The binder covers a mostly helical surface of a bacterial tetracycline repressor-like C-terminal domain-containing protein. Leucine, valine and aromatic side chains make this surface largely hydrophobic, with polar and charged groups among and around them.

Target sequence: MAQGDPSQDAYAFLVQTCEQAIASGRFRPELQDPHEVAQILWSSRHGLVSLRIAKEHDDWVQWRDVQATATRLQDVMFTGLLRRGRASLGLT

Starting design, a 66-residue minibinder: MTAEEIEELNREYLEIELQFLSEASGNGDYPEPMRRYQVFSFEFLRFVVRQLVELAERERRRRRRR

Predicted complex (target, then binder):
Amino acid sequence: MAQGDPSQDAYAFLVQTCEQAIASGRFRPELQDPHEVAQILWSSRHGLVSLRIAKEHDDWVQWRDVQATATRLQDVMFTGLLRRGRASLGLT
Amino acid sequence: MTAEEIEELNREYLEIELQFLSEASGNGDYPEPMRRYQVFSFEFLRFVVRQLVELAERERRRRRRR
């Protein structure tokens, strides 16, 4: 499939994977649109990378380590998407 | 996959993302760096979402054991 823009295919695969995650019951019950989930994740990642590049030289921002911030951002965003009670309760 | 393995993947992808988006910002006439940046970002996000699916399956198996 020659679309000339592989990023469109990559986005579609992300949406498909989000759909699978929704079906697994891991996400908060109000998150049922895989495009919405994908766009939430995309926005957070893009903001991290783009702000660091665009504002790296602004002295008024006390930039923390970008690798550490990326790790924390991922953890916070994905934890926020998950249905917390099930994962933390260990319903065994 | 362990938290350490996810952190290593995050580090590798972030370096690539920073490189390509910076190139795209400096060379507005070249679409390739923006396209590559987006591909790597979507691939990383897809990988992490897939890990959530795998974790859900493991927890479901443990729950069924009582």

The binder's first helix runs past target V49, I53 and Q67. Its second lies across target L14, L41, W42 and F78, and both helices touch target R45. All structures and outcomes here are computed rather than measured, with changes in binding reflecting how a structure prediction model rates each variant's interface.

## Design 1: N10L/L21F/L45D

Binding by the N10L/L21F/L45D variant is predicted to fall far below that of the starting design. Binder L10 cannot make the asparagine's hydrogen bonds to target R45, Q74 and A70. Binder D45 forms a salt bridge with target R45 but gives up packing against target L14, L41 and W42, probably a poor trade. The binder shifts, and its F21 lands on a different patch.

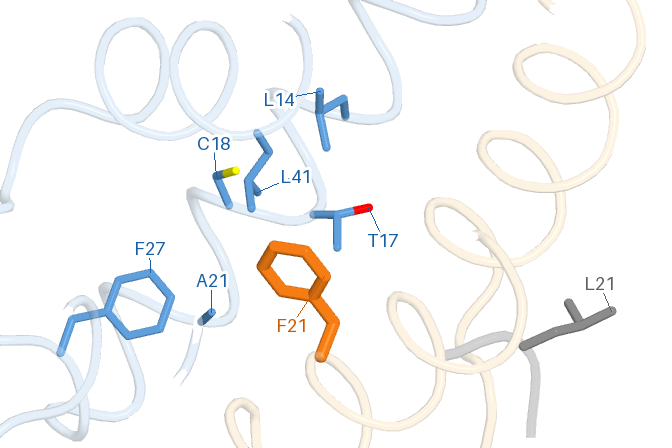
L21F near target T17, C18, A21 and L41, with the old binder overlaid on the new pose (old side chain gray, new orange, target blue). The close-ups each come from a single predicted structure, whose polar contacts are dashed; some don't hold up in repeat predictions, and the text doesn't count them.

## Design 2: L14W/F42I/L45F

For L14W/F42I/L45F, the predicted binding verdict is strongly unfavorable. The variant has no reliable placement on the target. Binder L14 originally rests against target V66 and Q67, and binder L45 against target L41 and W42, so aromatic replacements may be too bulky.

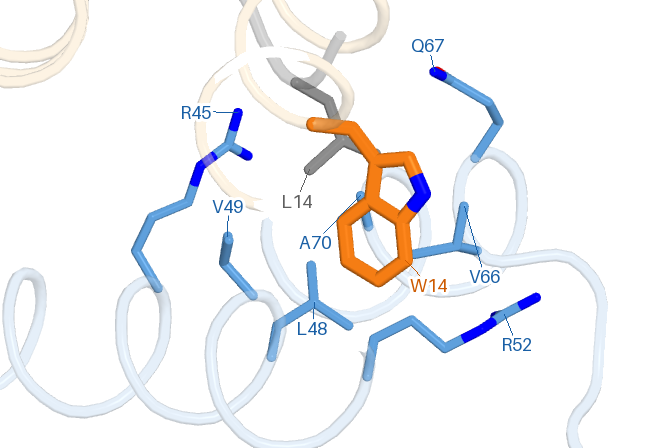
L14W, overlaid on the earlier pose, near target V66, Q67 and A70.

## Design 3: F20L/F42L/L52T

With F20L/F42L/L52T, the binder is predicted to rank above the starting design. In the second helix, L42 keeps the phenylalanine's contacts with target A10, Y11 and W42, while T52 retains target F78 and L82 but loses F27. Binder position 20 makes no consistent contact either way. Smaller side chains may let the helix settle more comfortably, though no single mutation can be credited. All three are carried forward.

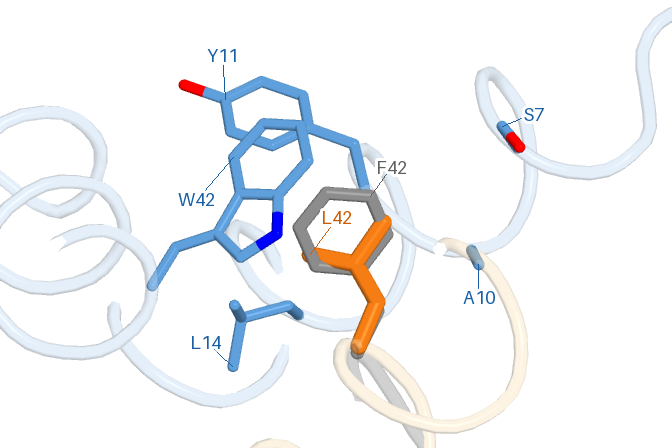
F42L beside target A10, Y11 and W42.

## Design 4: V48A/R60E

Predicted binding by the V48A/R60E variant surpasses that of the best design so far. Binder R60, late in the second helix, holds a positive charge near target R26; glutamate turns that likely repulsion into a salt bridge. Binder A48 still touches target F78 but leaves target Q74, which binder F44 now contacts. Either change could help, and both are kept.

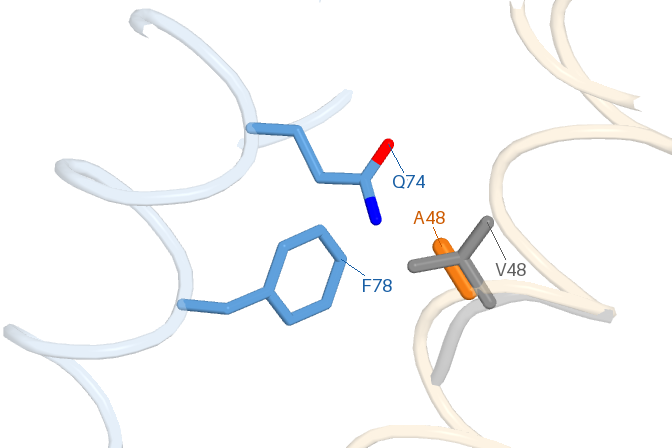
V48A beside target Q74 and F78.

## Design 5: Y13H/E17D/R35N

The computed verdict on Y13H/E17D/R35N is strongly unfavorable, and no dependable binding arrangement emerges. Binder E17 had formed a salt bridge with target R45, which aspartate, one carbon shorter, may struggle to reach. Changing binder R35, beside target P6 and S7, or binder Y13, which grazes target R45, could also contribute.

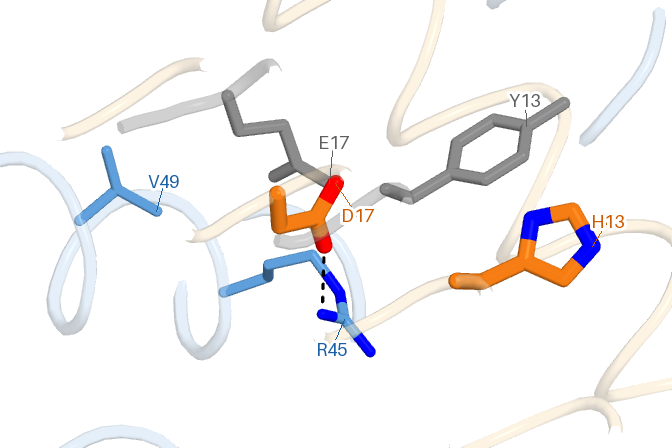
E17D and Y13H with target R45 and V49.

## Design 6: E7R/P33L

With E7R/P33L, the binder is expected to rank alongside the best design so far. Early in the first helix, a hydrogen bond from E7 to target T71 becomes a glancing contact from R7. Binder position 33 has no stable partner before or after. The hydrogen bond appears dispensable, but neither mutation is kept.

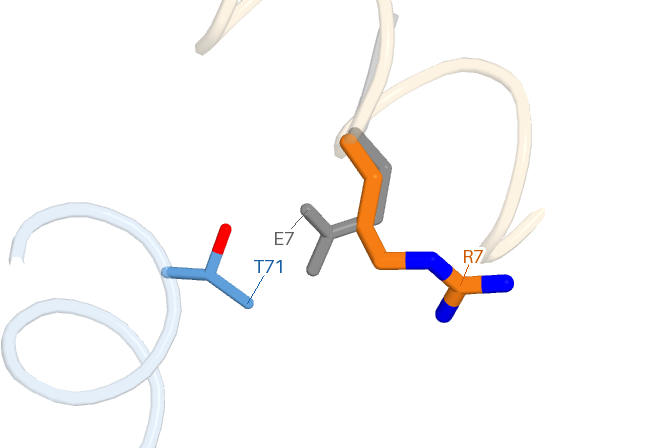
E7R beside target T71.

## Design 7: E7R/A56D

Modelled binding by the E7R/A56D variant resembles that of the best design so far. Binder A56 simply rests against target R26, whereas D56 forms salt bridges with target R26 and R84. Binder R7 loses hold of target T71. Although an acid suits this basic patch, the new bridges bring no clear gain, and design 4 stays in place.

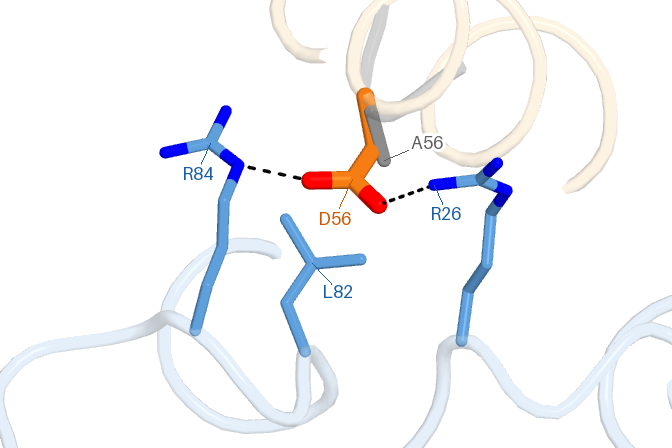
A56D with target R26, L82 and R84.

## Design 8: E15D/L42K/L45I

For E15D/L42K/L45I, the binding prediction is strongly unfavorable, with no convincing docked position. Lysine brings a charge to where binder L42 met target A10, Y11 and W42. Isoleucine branches closer to the backbone than binder L45 and may fit its hydrophobic site poorly. Shortening binder E15 could also cost its hydrogen bond to target Q67.

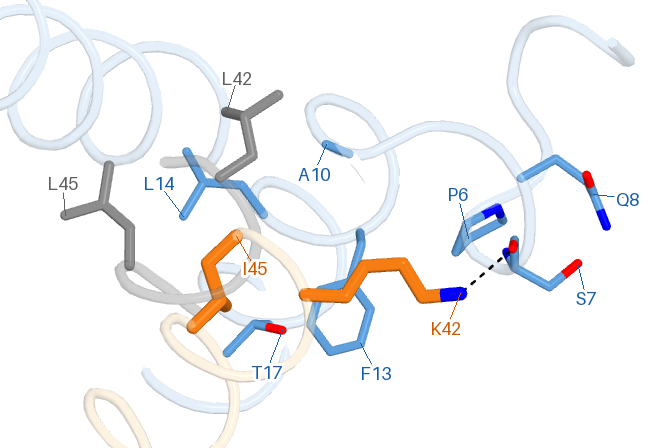
L45I and L42K with target S7, A10, F13 and L14.

## Design 9: R11E/E15M/L21P

With R11E/E15M/L21P, the binder is predicted to rank below the best design so far. Binder positions 11 and 15 both lose hydrogen bonds to target Q67. Binder L21 had covered target V49, S50 and I53, but proline reaches only I53. Lacking a backbone amide hydrogen, proline may also distort the first helix.

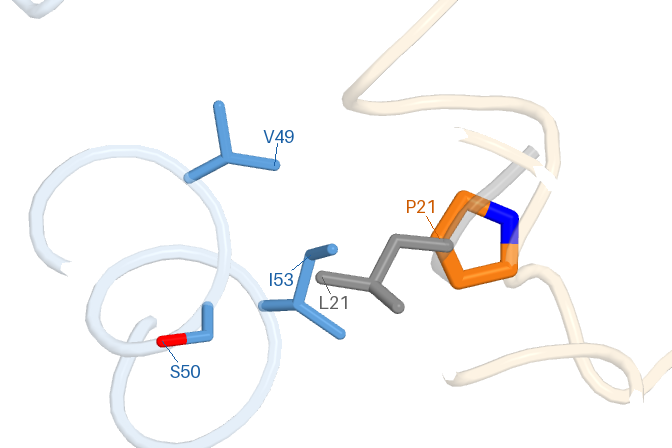
L21P beside target V49, S50 and I53.

## Design 10: E7R/L9V/A56D

Binding by the E7R/L9V/A56D variant is predicted to exceed that of the best design so far. Binder D56 again pairs with target R26 and R84. This time binder R7 lies against target T71 and L91 and hydrogen bonds to the backbone of G90 and L91 in the target's tail. Binder I6 and L55 also gain contacts with that tail.

Only L9V separates this design from design 7, yet neither leucine nor valine there consistently touches the target. Its effect is presumably indirect, and the contacts do not show how it arises. All three mutations are carried forward.

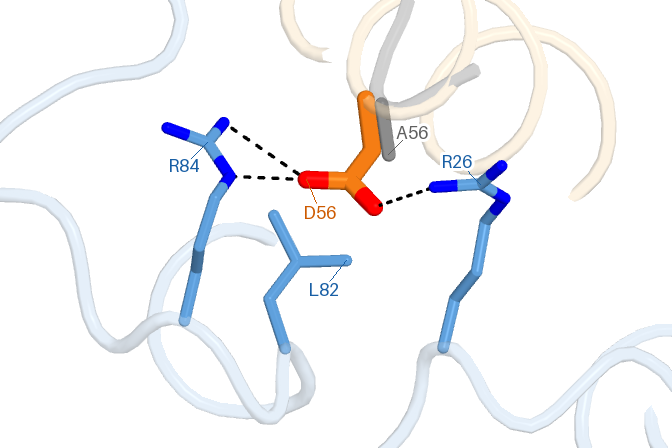
A56D among target R26, L82 and R84.

## Design 11: I6L/Q19E/Q38I

Looking at I6L/Q19E/Q38I, the computed verdict is strongly unfavorable, and the binder's placement becomes uncertain. Isoleucine cannot reproduce the side-chain hydrogen bond from binder Q38 to target S7, and reshaping binder I6 may disturb its fit against target L91. Binder Q19 had no regular contact to lose.

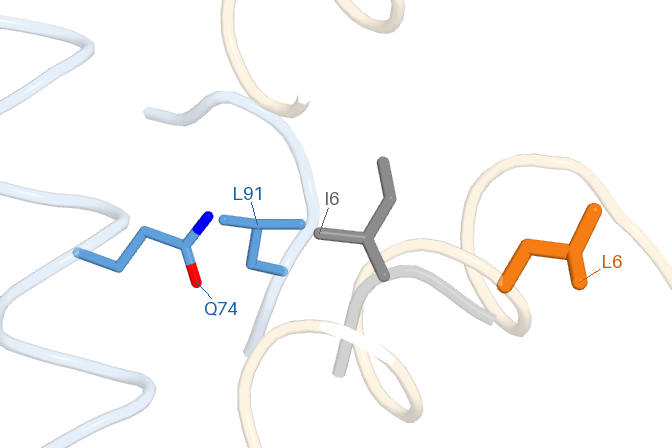
I6L, overlaid on the earlier pose, near target Q74 and L91.

## Design 12: L14V/E15N

With L14V/E15N, the binder is expected to rank below the best design so far. Binder L14 sits against target V66, Q67 and A70, which the shorter valine only brushes. Binder N15 gains a hydrogen bond to target Q67, apparently too little to repay the lost packing.

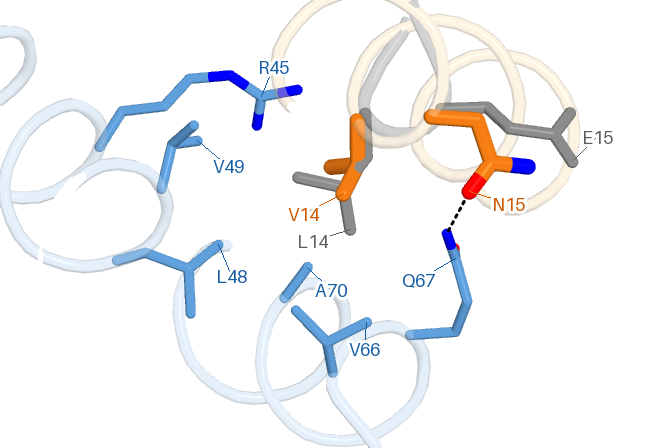
L14V and E15N near target V66, Q67 and A70.

## Design 13: I6L/Q38I/V39T

Predicted binding by the I6L/Q38I/V39T variant falls far short of the best design so far, with no trustworthy pose. Threonine adds a hydroxyl where binder V39 met target P6 and S7. The I6L/Q38I pair also appears in design 11, which casts suspicion on it without separating its members.

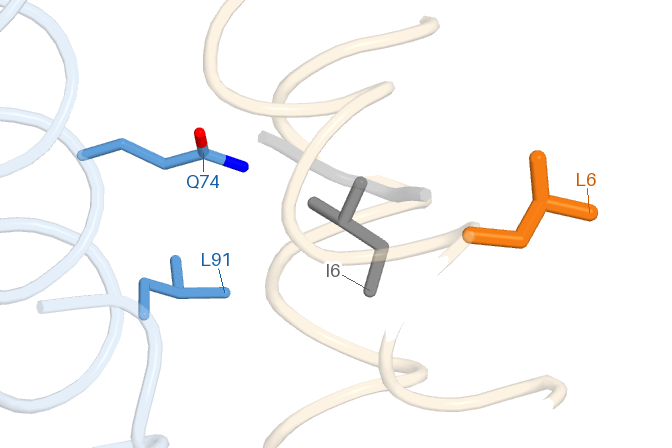
I6L with target Q74 and L91, superimposed on the earlier pose.

## Design 14: L45R/E57R

For L45R/E57R, the modelled verdict is strongly unfavorable, and no well-defined complex results. One arginine replaces the binder leucine nestled among target L14, L41, W42, R45 and F78, where burying a positive charge is probably costly. The other replaces binder E57 beside target R26 and may add repulsion.

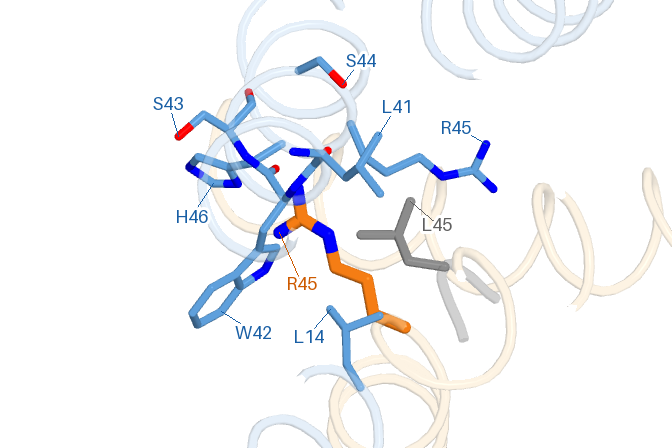
L45R, overlaid on the earlier pose, among target L14, L41, W42 and R45.

## Design 15: R7L/R11H/L14I

With R7L/R11H/L14I, the binder ranks about level with the best design so far in predicted binding. Binder L7 still contacts target T71 and L91 without the arginine's hydrogen bonds, while binder H11 adds a hydrogen bond to target Q67. Binder I14 keeps target Q67 and A70 and trades V66 for R45. Preserved packing may explain the tolerance. The mutations are not kept.

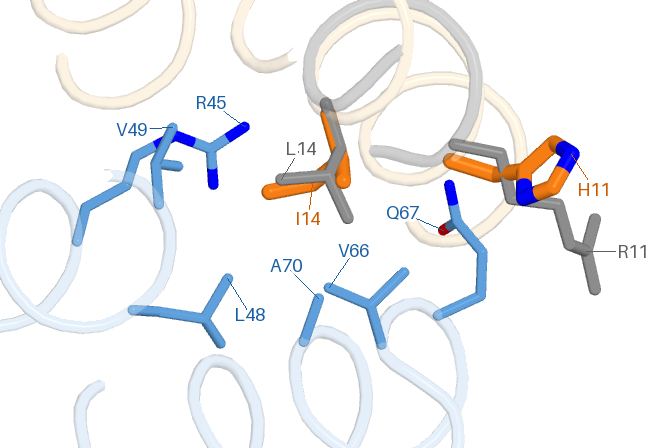
L14I and R11H near target R45, V66, Q67 and A70.

## Design 16: S41G/A48S/E59D

Computed binding by the S41G/A48S/E59D variant is similar to that of the best design so far. Binder S48 adds a hydrogen bond to target Q74, binder D59 gains a salt bridge with target R86, and binder G41 loses only faint contacts. The new polar pairs may do little more than replace interactions with water, and design 10 is retained.

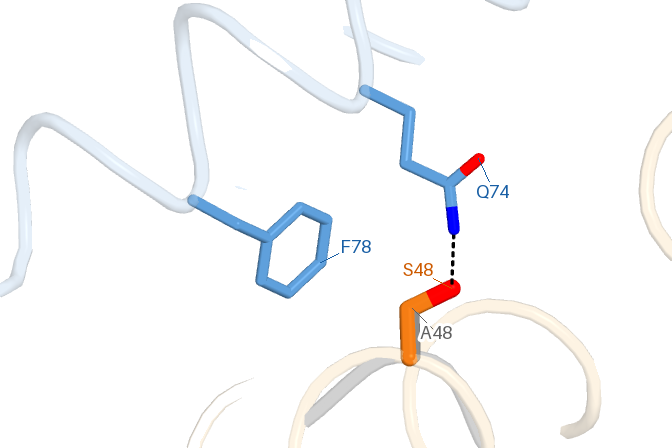
A48S beside target Q74 and F78.

## Design 17: V39I/T52S/R63A

The predicted verdict on V39I/T52S/R63A is strongly unfavorable, and the binder cannot be placed reliably. Isoleucine adds bulk where binder V39 meets target P6 and S7, while serine removes a methyl group where binder T52 meets target F78 and L82. Either might outweigh any relief from removing binder R63's charge near target R84 and R86.

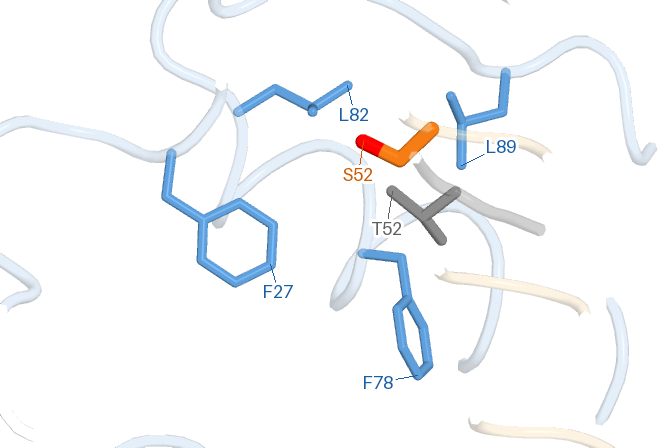
T52S, overlaid on the earlier pose, near target F27, F78 and L82.

## Design 18: R11N/R46E/V49F

With R11N/R46E/V49F, the binder is predicted to rank far below the best design so far. Binder F49 keeps the valine's contacts with target T17, C18 and F78 and adds A21, F27 and L41. However, binder R50, T52 and V53 each lose a contact, suggesting that the ring wedges the helix away. Binder E46 retains the arginine's partners, while binder N11 loses a backbone hydrogen bond to target Q67.

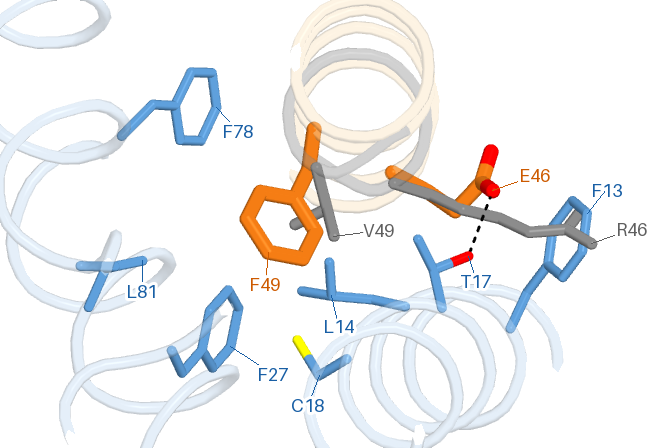
V49F and R46E with target F13, T17, C18, F27 and F78.

## The final design

The overall best is design 10, which carries E7R/L9V/F20L/F42L/V48A/L52T/A56D/R60E relative to the start. It is predicted to bind far better than the starting design, with a confidently modelled interface.

Final sequence: MTAEEIREVNREYLEIELQLLSEASGNGDYPEPMRRYQVFSLEFLRFAVRQTVELDEREERRRRRR

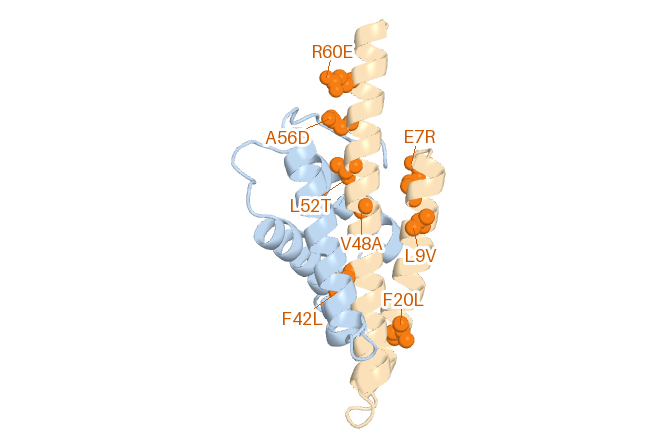
The final complex, with the target pale blue, the binder pale orange and side chains that differ from the start as orange spheres.

## What this target wants from a binder

The predictions favor a second helix with modestly sized, mostly hydrophobic side chains. Binder L42 covers target A10, Y11 and W42, binder L45 sits among target L14, L41 and W42, and binder A48, V49 and T52 gather around target F78. Farther along, acids at binder positions 56 and 60 complement the basic patch around target R26, although extra salt bridges do not guarantee a gain.

On the first helix, the predictions favor leucine-sized side chains at 14, 18 and 21, with positions 6 and 7 packed against target L91. They also favor keeping the polar links from binder N10 and E17 to target R45, and from binder Q38 to target S7.

The changes to avoid, each inferred from designs with several mutations, are charge at binder positions 42 or 45, aromatic bulk at 14, 45 or 49, proline at 21, and shortening of L14, E17 or T52. Every design that replaces binder L45 is predicted to bind far worse, making that leucine the first residue to preserve.